Researcher: The target is the bacterial divalent-cation tolerance protein CutA: MRDAFWVYVTAENEAEAKLIAKTVVEERLAACANLLGGIQSIYWWEGKVCEGEEVALVLKTSNARKTELIDRIKQLHSYDCPCIVCLPIADGNPGFLSWIAAETS

The starting nanobody, numbered sequentially along its chain, is: QVQLQESGGGVVGPGGSLRLACAFSGRPFNKFKMAWFRQTPGEERDFVAAINHVTGSTSYGDFVEGRFTITRDNAKNTVNLQMNFLKPEDTADYYCAAIRIIMASVYYIYWGQGTQVTVSS

A model of the two together, with the target as the first chain:
């Protein structure tokens, strides 16, 4: 079982992404955040293919904080159904992975 | 069932001020971006101002030119539009809108019934 998670989040704009990132890092729900910038999204909604512009960010957190992080992002997010997906980190720099655990304890 | 009730419209001379208010009820207010639009007969609704429910950031239509200020009061579930230096061109029906953003560019808009602003010499 991996104890670290890569959490992908999309947001309406850069200000929202920054607010989410800063808040969850300050609250120790994530060890760090990467703001990736603007993206174009293509998706299904009500039987139609839609297009939109968003901002993407990545958070790194521990298994212990994962569920609380998701809930907190939902509270901070302008969307009713935000993209918040967690990917287990299969391997990486051990010092960095240990740091994620330490900063989210 | 979102409910919106505008107030504060009326008649004012050029250069005057009015303060519009919109009372929101029926759903959790903190989930809704709030906005004002205006409409003159025979035209589409023009965007006036919006205020984000998460960040509190504001945006304005170009014609506002710094004359209007939108604020929200989460304790009272209200949004206000302070309108200063009013011009005859500002004469319109003003509508409060509550916007629920689902994802990306998908949103639902709930409209109030409007309040008339008349700027006459």

Modeller: Every structure here is computed, and every effect on binding is a prediction rather than a measurement.

Researcher: The first trial is M103->L in the binder's CDR3, where methionine rests against target W45, Y79 and C81. Does it raise, lower or preserve predicted binding?

Modeller: It preserves it, so the starting design remains the incumbent. Leucine leaves those partners and touches target Y43. One hydrophobic contact surface may be compensating for another.

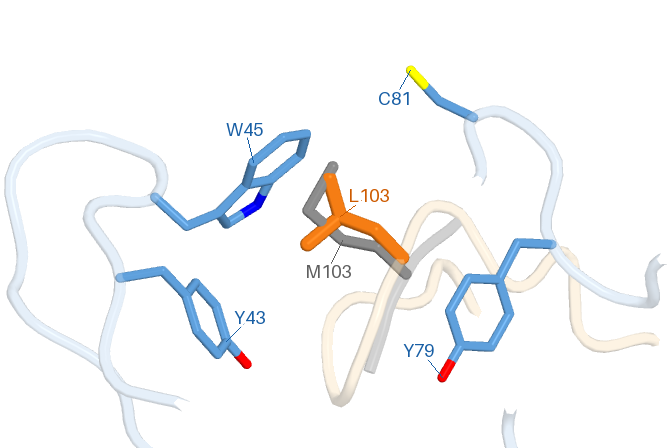
M103->L is shown with the old side chain in gray, the new one in orange, and target Y43, W45, Y79 and C81 in blue. Throughout, dashed lines are the polar contacts of just the one model drawn; a bond that most other predictions lack is treated as absent in the text.

Researcher: The backbone of binder S105, also in CDR3, hydrogen-bonds to target Y43. How would S105->N change the modelled interaction?

Modeller: It likely wouldn't change it, and serine stays. Asparagine bonds to the backbone of target E51 instead. Binder A104 switches its backbone hydrogen bond from target Y79 to Y43, and binder M103 loses target C81. The gains and losses seem to cancel.

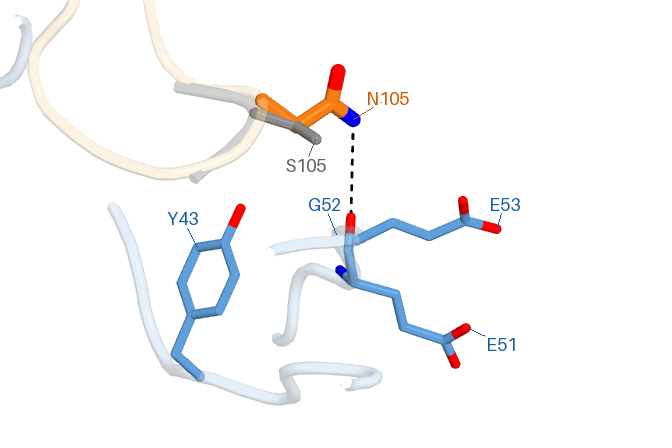
S105->N is shown with target Y43, E51, G52 and E53.

Researcher: Binder A104 in CDR3 touches target Y43 and E54, and its backbone bonds to Y79. Is predicted binding stronger or weaker with A104->I?

Modeller: Neither; about equal, so the incumbent stands. Isoleucine adds target S41 and G52 to its neighbours, but the bond to Y79 goes. Binder M103 also loses Y79, and binder S105 loses its bond to Y43. The wider packing may only offset those losses.

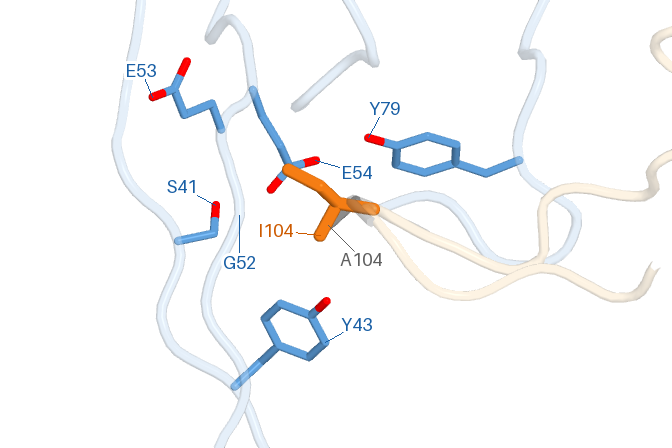
A104->I is shown with target S41, Y43, G52, E53, E54 and Y79.

Researcher: Binder I102 in CDR3 lies against target W45 and D80, with backbone-to-backbone hydrogen bonds to D80 and C81. What happens to affinity with I102->L?

Modeller: Predicted affinity holds steady, and the edit is not kept. Leucine makes the same contacts. The hydrogen bonds belong to the main chain, which probably explains why a similar hydrophobic side chain serves equally well.

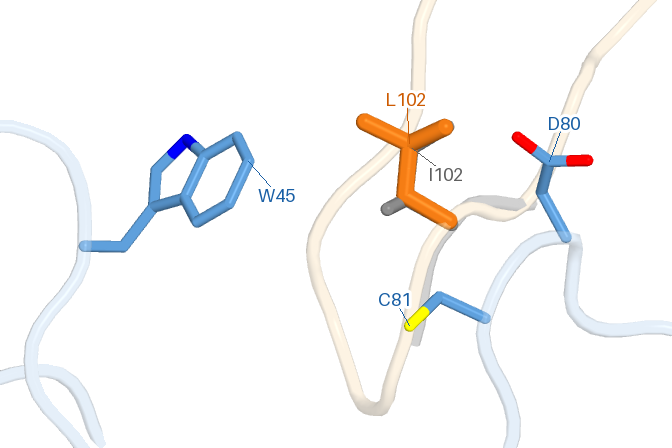
I102->L is shown with target W45, D80 and C81.

Researcher: Y108->S shortens a CDR3 residue that hydrogen-bonds to target E46. Does that raise, lower or preserve computed binding?

Modeller: It preserves it, and the incumbent keeps tyrosine. Serine makes no lasting contact with the target, and binder I102 stops packing against target D80. The bond to E46 appears to contribute little, perhaps because water can replace it.

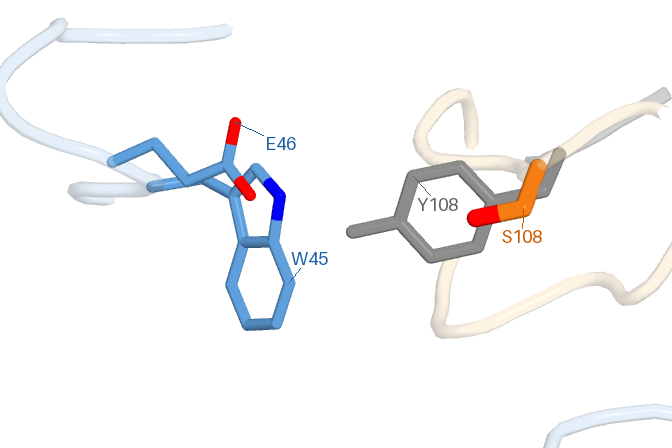
Y108->S is shown with target W45 and E46.

Researcher: Binder V106 in CDR3 sits against target Y43 and W45. How would V106->Y change the interaction?

Modeller: It is predicted to leave it about the same, so valine stays. Tyrosine retains both aromatic partners and also reaches target C50. Valine may already supply most of the useful packing here.

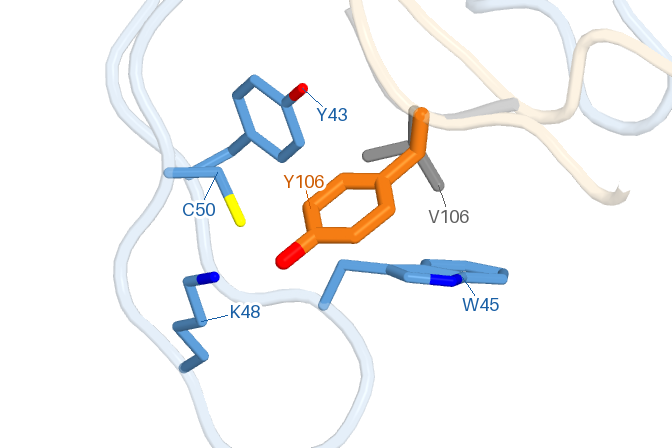
V106->Y is shown with target Y43, W45, K48 and C50.

Researcher: Binder I101 in CDR3 touches target S78 and Y79 and pairs backbones with D80. Is the I101->L variant's predicted binding stronger or weaker?

Modeller: Stronger, and it becomes the incumbent. Leucine keeps S78 and the D80 bond but loses Y79. Binder M103 also loses Y79, and binder A104 loses target E54. These contacts don't explain the gain. Possibly, moving the side-chain branch away from the backbone lets the loop sit more comfortably.

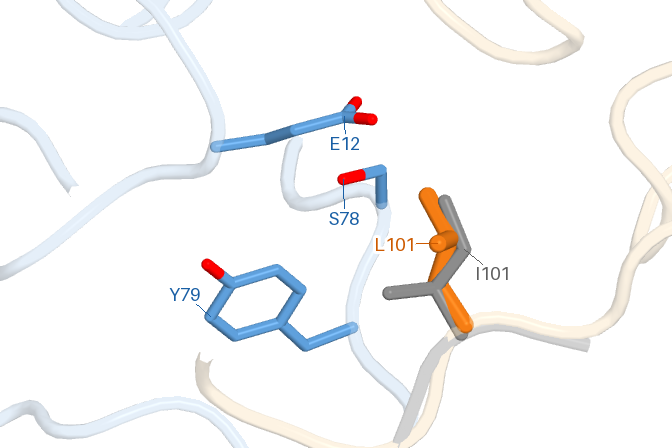
I101->L is shown with target E12, S78 and Y79.

Researcher: With L101 in place, binder M103 touches target W45 and C81. What happens to affinity when M103->L is introduced now?

Modeller: Computed affinity holds steady, and methionine remains. Leucine keeps both partners and adds target Y43. Either hydrophobic side chain seems adequate, and the extra neighbour brings no clear benefit.

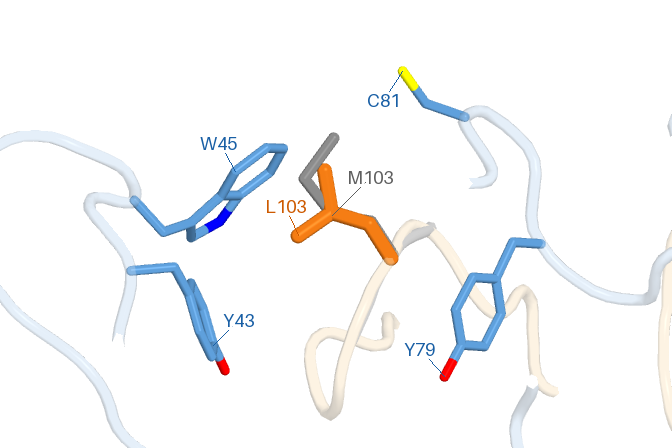
M103->L is shown with target Y43, W45, Y79 and C81.

Researcher: S105->V replaces the binder serine whose backbone bonds to target Y43. Does it raise, lower or preserve predicted binding?

Modeller: It lowers it, so the edit is dropped. The binder can't be placed reliably on the target, leaving no new contacts to interpret. Since asparagine is tolerated in the starting design, this position may prefer a polar residue, or valine's branching next to the backbone may disturb the loop.

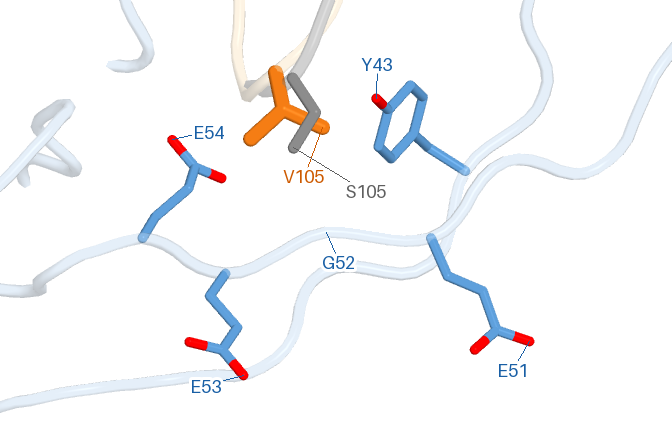
S105->V is shown with target Y43, E51, G52, E53 and E54.

Researcher: In CDR1, binder K33 forms a salt bridge with target E12. How would K33->N change the modelled interaction?

Modeller: It would weaken it, and lysine stays. The predicted complex is too uncertain to say what asparagine touches. Being shorter and uncharged, it cannot form the salt bridge, which suggests that this charge pair helps position the binder.

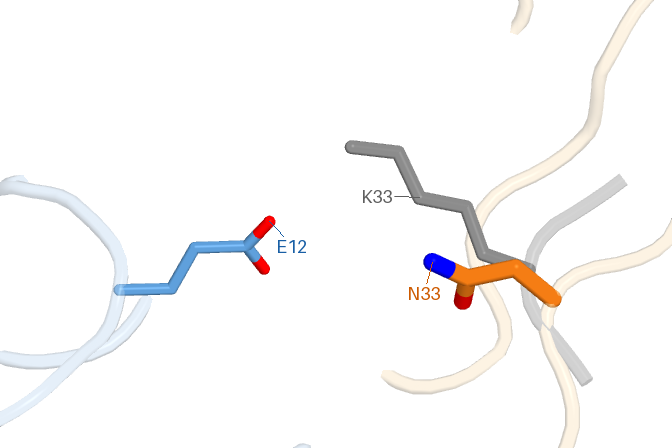
K33->N is shown with target E12.

Researcher: V106->W replaces the binder valine lying against target Y43 and W45. Is binding expected to be stronger or weaker?

Modeller: Weaker in the prediction, so the incumbent is unchanged. Tryptophan touches target W45 and C50 but loses Y43. Valine and tyrosine both keep that contact, so the larger double ring may be unable to fit against both aromatics at once.

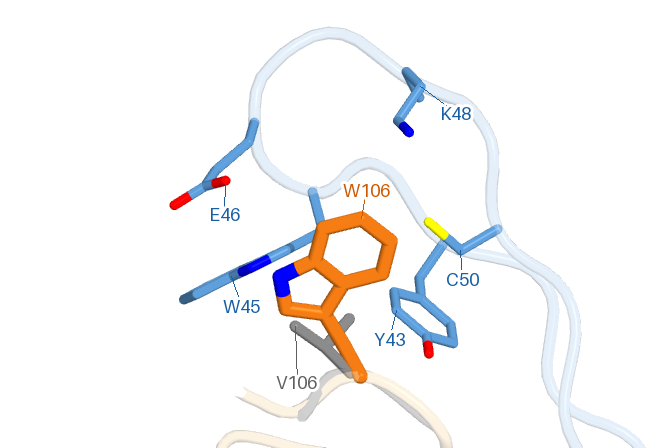
V106->W is shown with target Y43, W45, E46, K48 and C50.

Researcher: Binder A104 now touches target Y43 and bonds through its backbone to Y79. What happens to affinity with A104->M?

Modeller: Predicted affinity rises, and M104 joins L101 in the incumbent. Methionine keeps both interactions. Binder L101 gains target E12, while binder S105 gains a hydrogen bond to target Y43 and contact with G52. Packing is lost between binder V54 and target S78, and between binder I102 and target D80. A flexible, unbranched chain may fill space while sparing the Y79 bond that isoleucine loses, though the isoleucine trial lacks L101.

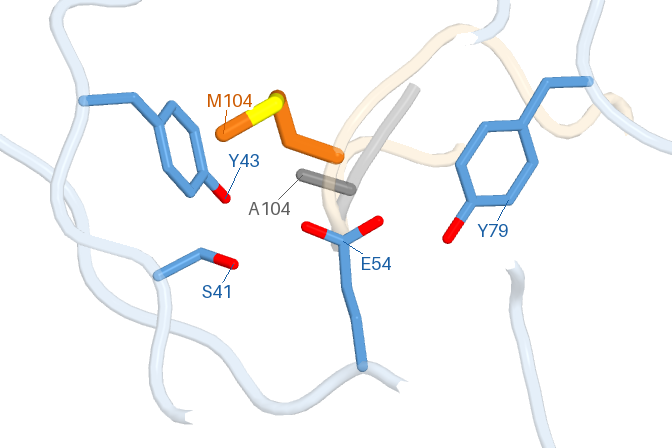
A104->M is shown with target S41, Y43, E54 and Y79.

Researcher: Binder S57 in CDR2 has no consistent contact with the target. Does S57->L raise, lower or preserve predicted binding?

Modeller: It raises it, and the incumbent now carries L57 too. Leucine reaches A15 and L19 on a target helix. Covering these nonpolar side chains probably extends the interface at little cost to the existing contacts.

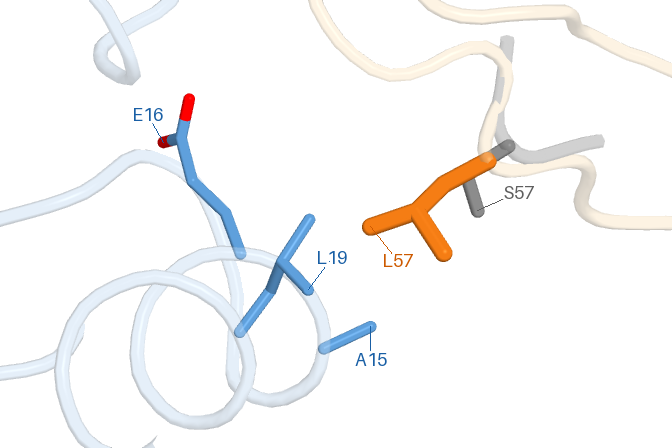
S57->L is shown with target A15, E16 and L19.

Researcher: Binder Y107 in CDR3 has no regular partner on the target. How would Y107->F change the computed interaction?

Modeller: It likely wouldn't change it, so tyrosine stays. Phenylalanine finds no partner either, and the hydroxyl it removes appears to have little role at the interface.

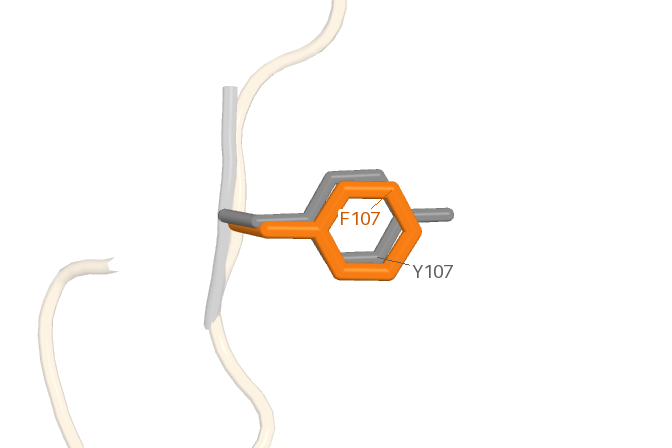
Y107->F is shown with no target residue near enough to be drawn.

Researcher: Binder L57 rests on target A15 and L19. Is predicted binding stronger or weaker with L57->F?

Modeller: Weaker, and leucine is retained. Phenylalanine touches A15 but loses L19. Both residues are hydrophobic, so shape is the likely difference: a flat, rigid ring may follow this helix surface less well than leucine's branched tip.

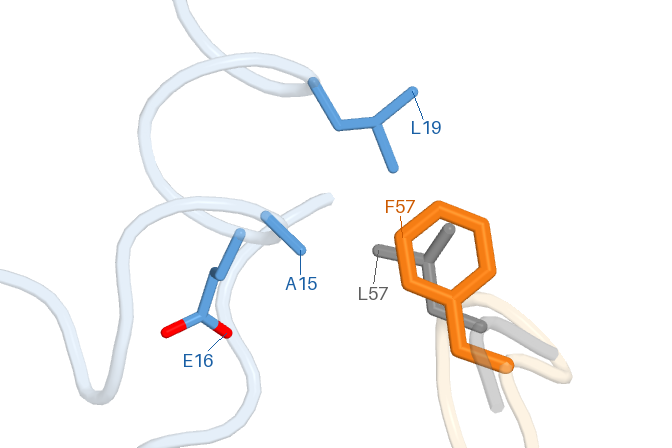
L57->F is shown with target A15, E16 and L19.

Researcher: With M104 beside it, binder M103 still contacts target W45 and C81. What happens to affinity with M103->L in this setting?

Modeller: Predicted affinity holds steady, and the incumbent stands. Leucine keeps the same partners. The two residues look interchangeable in every background tried, probably because they offer similar nonpolar bulk.

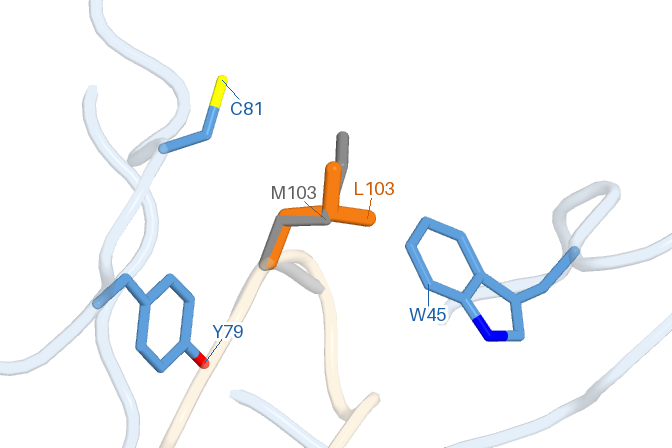
M103->L is shown with target W45, Y79 and C81.

Researcher: Which design is best overall?

Modeller: The one carrying S57->L + I101->L + A104->M. Its predicted binding is far better than the starting design's, although confidence in its modelled interface is moderate. Its sequence is: QVQLQESGGGVVGPGGSLRLACAFSGRPFNKFKMAWFRQTPGEERDFVAAINHVTGLTSYGDFVEGRFTITRDNAKNTVNLQMNFLKPEDTADYYCAAIRLIMMSVYYIYWGQGTQVTVSS

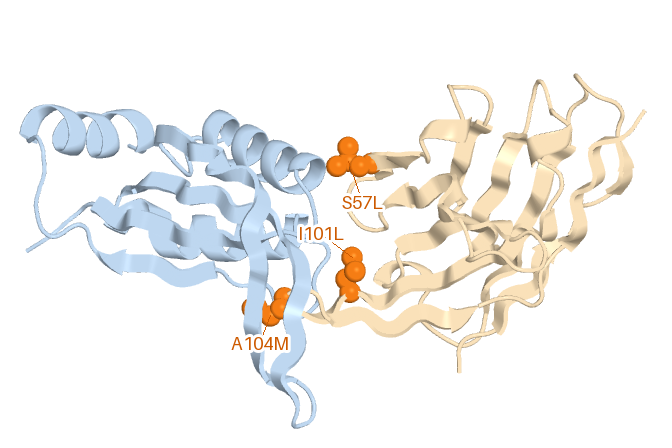
The whole final complex is shown with the target in pale blue, the binder in pale orange, and the side chains from S57->L + I101->L + A104->M as orange spheres.

Researcher: What does this target want from a binder?

Modeller: The predictions favor a CDR3 that pairs its backbone with target D80 and C81 through binder positions 101 and 102, while laying hydrophobic side chains against target Y43 and W45. Within that loop they favor leucine at 101 and methionine at 104. They accept isoleucine or leucine at 102, methionine or leucine at 103, polar serine or asparagine at 105, and valine or tyrosine at 106.

Outside CDR3, they favor a positive lysine at binder position 33 facing target E12, and leucine at 57 against target A15 and L19. Binder R100 forms a salt bridge with target D80, and binder H53, V54 and T55 touch target S78, L76 and L19 respectively, but no trial tests their importance. The edits at binder positions 107 and 108 make little predicted difference.

The predictions argue against uncharged asparagine at binder position 33, valine at 105, tryptophan at 106 and phenylalanine at 57. They favor added hydrophobic bulk only where its shape suits the surface, and touching more target residues is not enough on its own.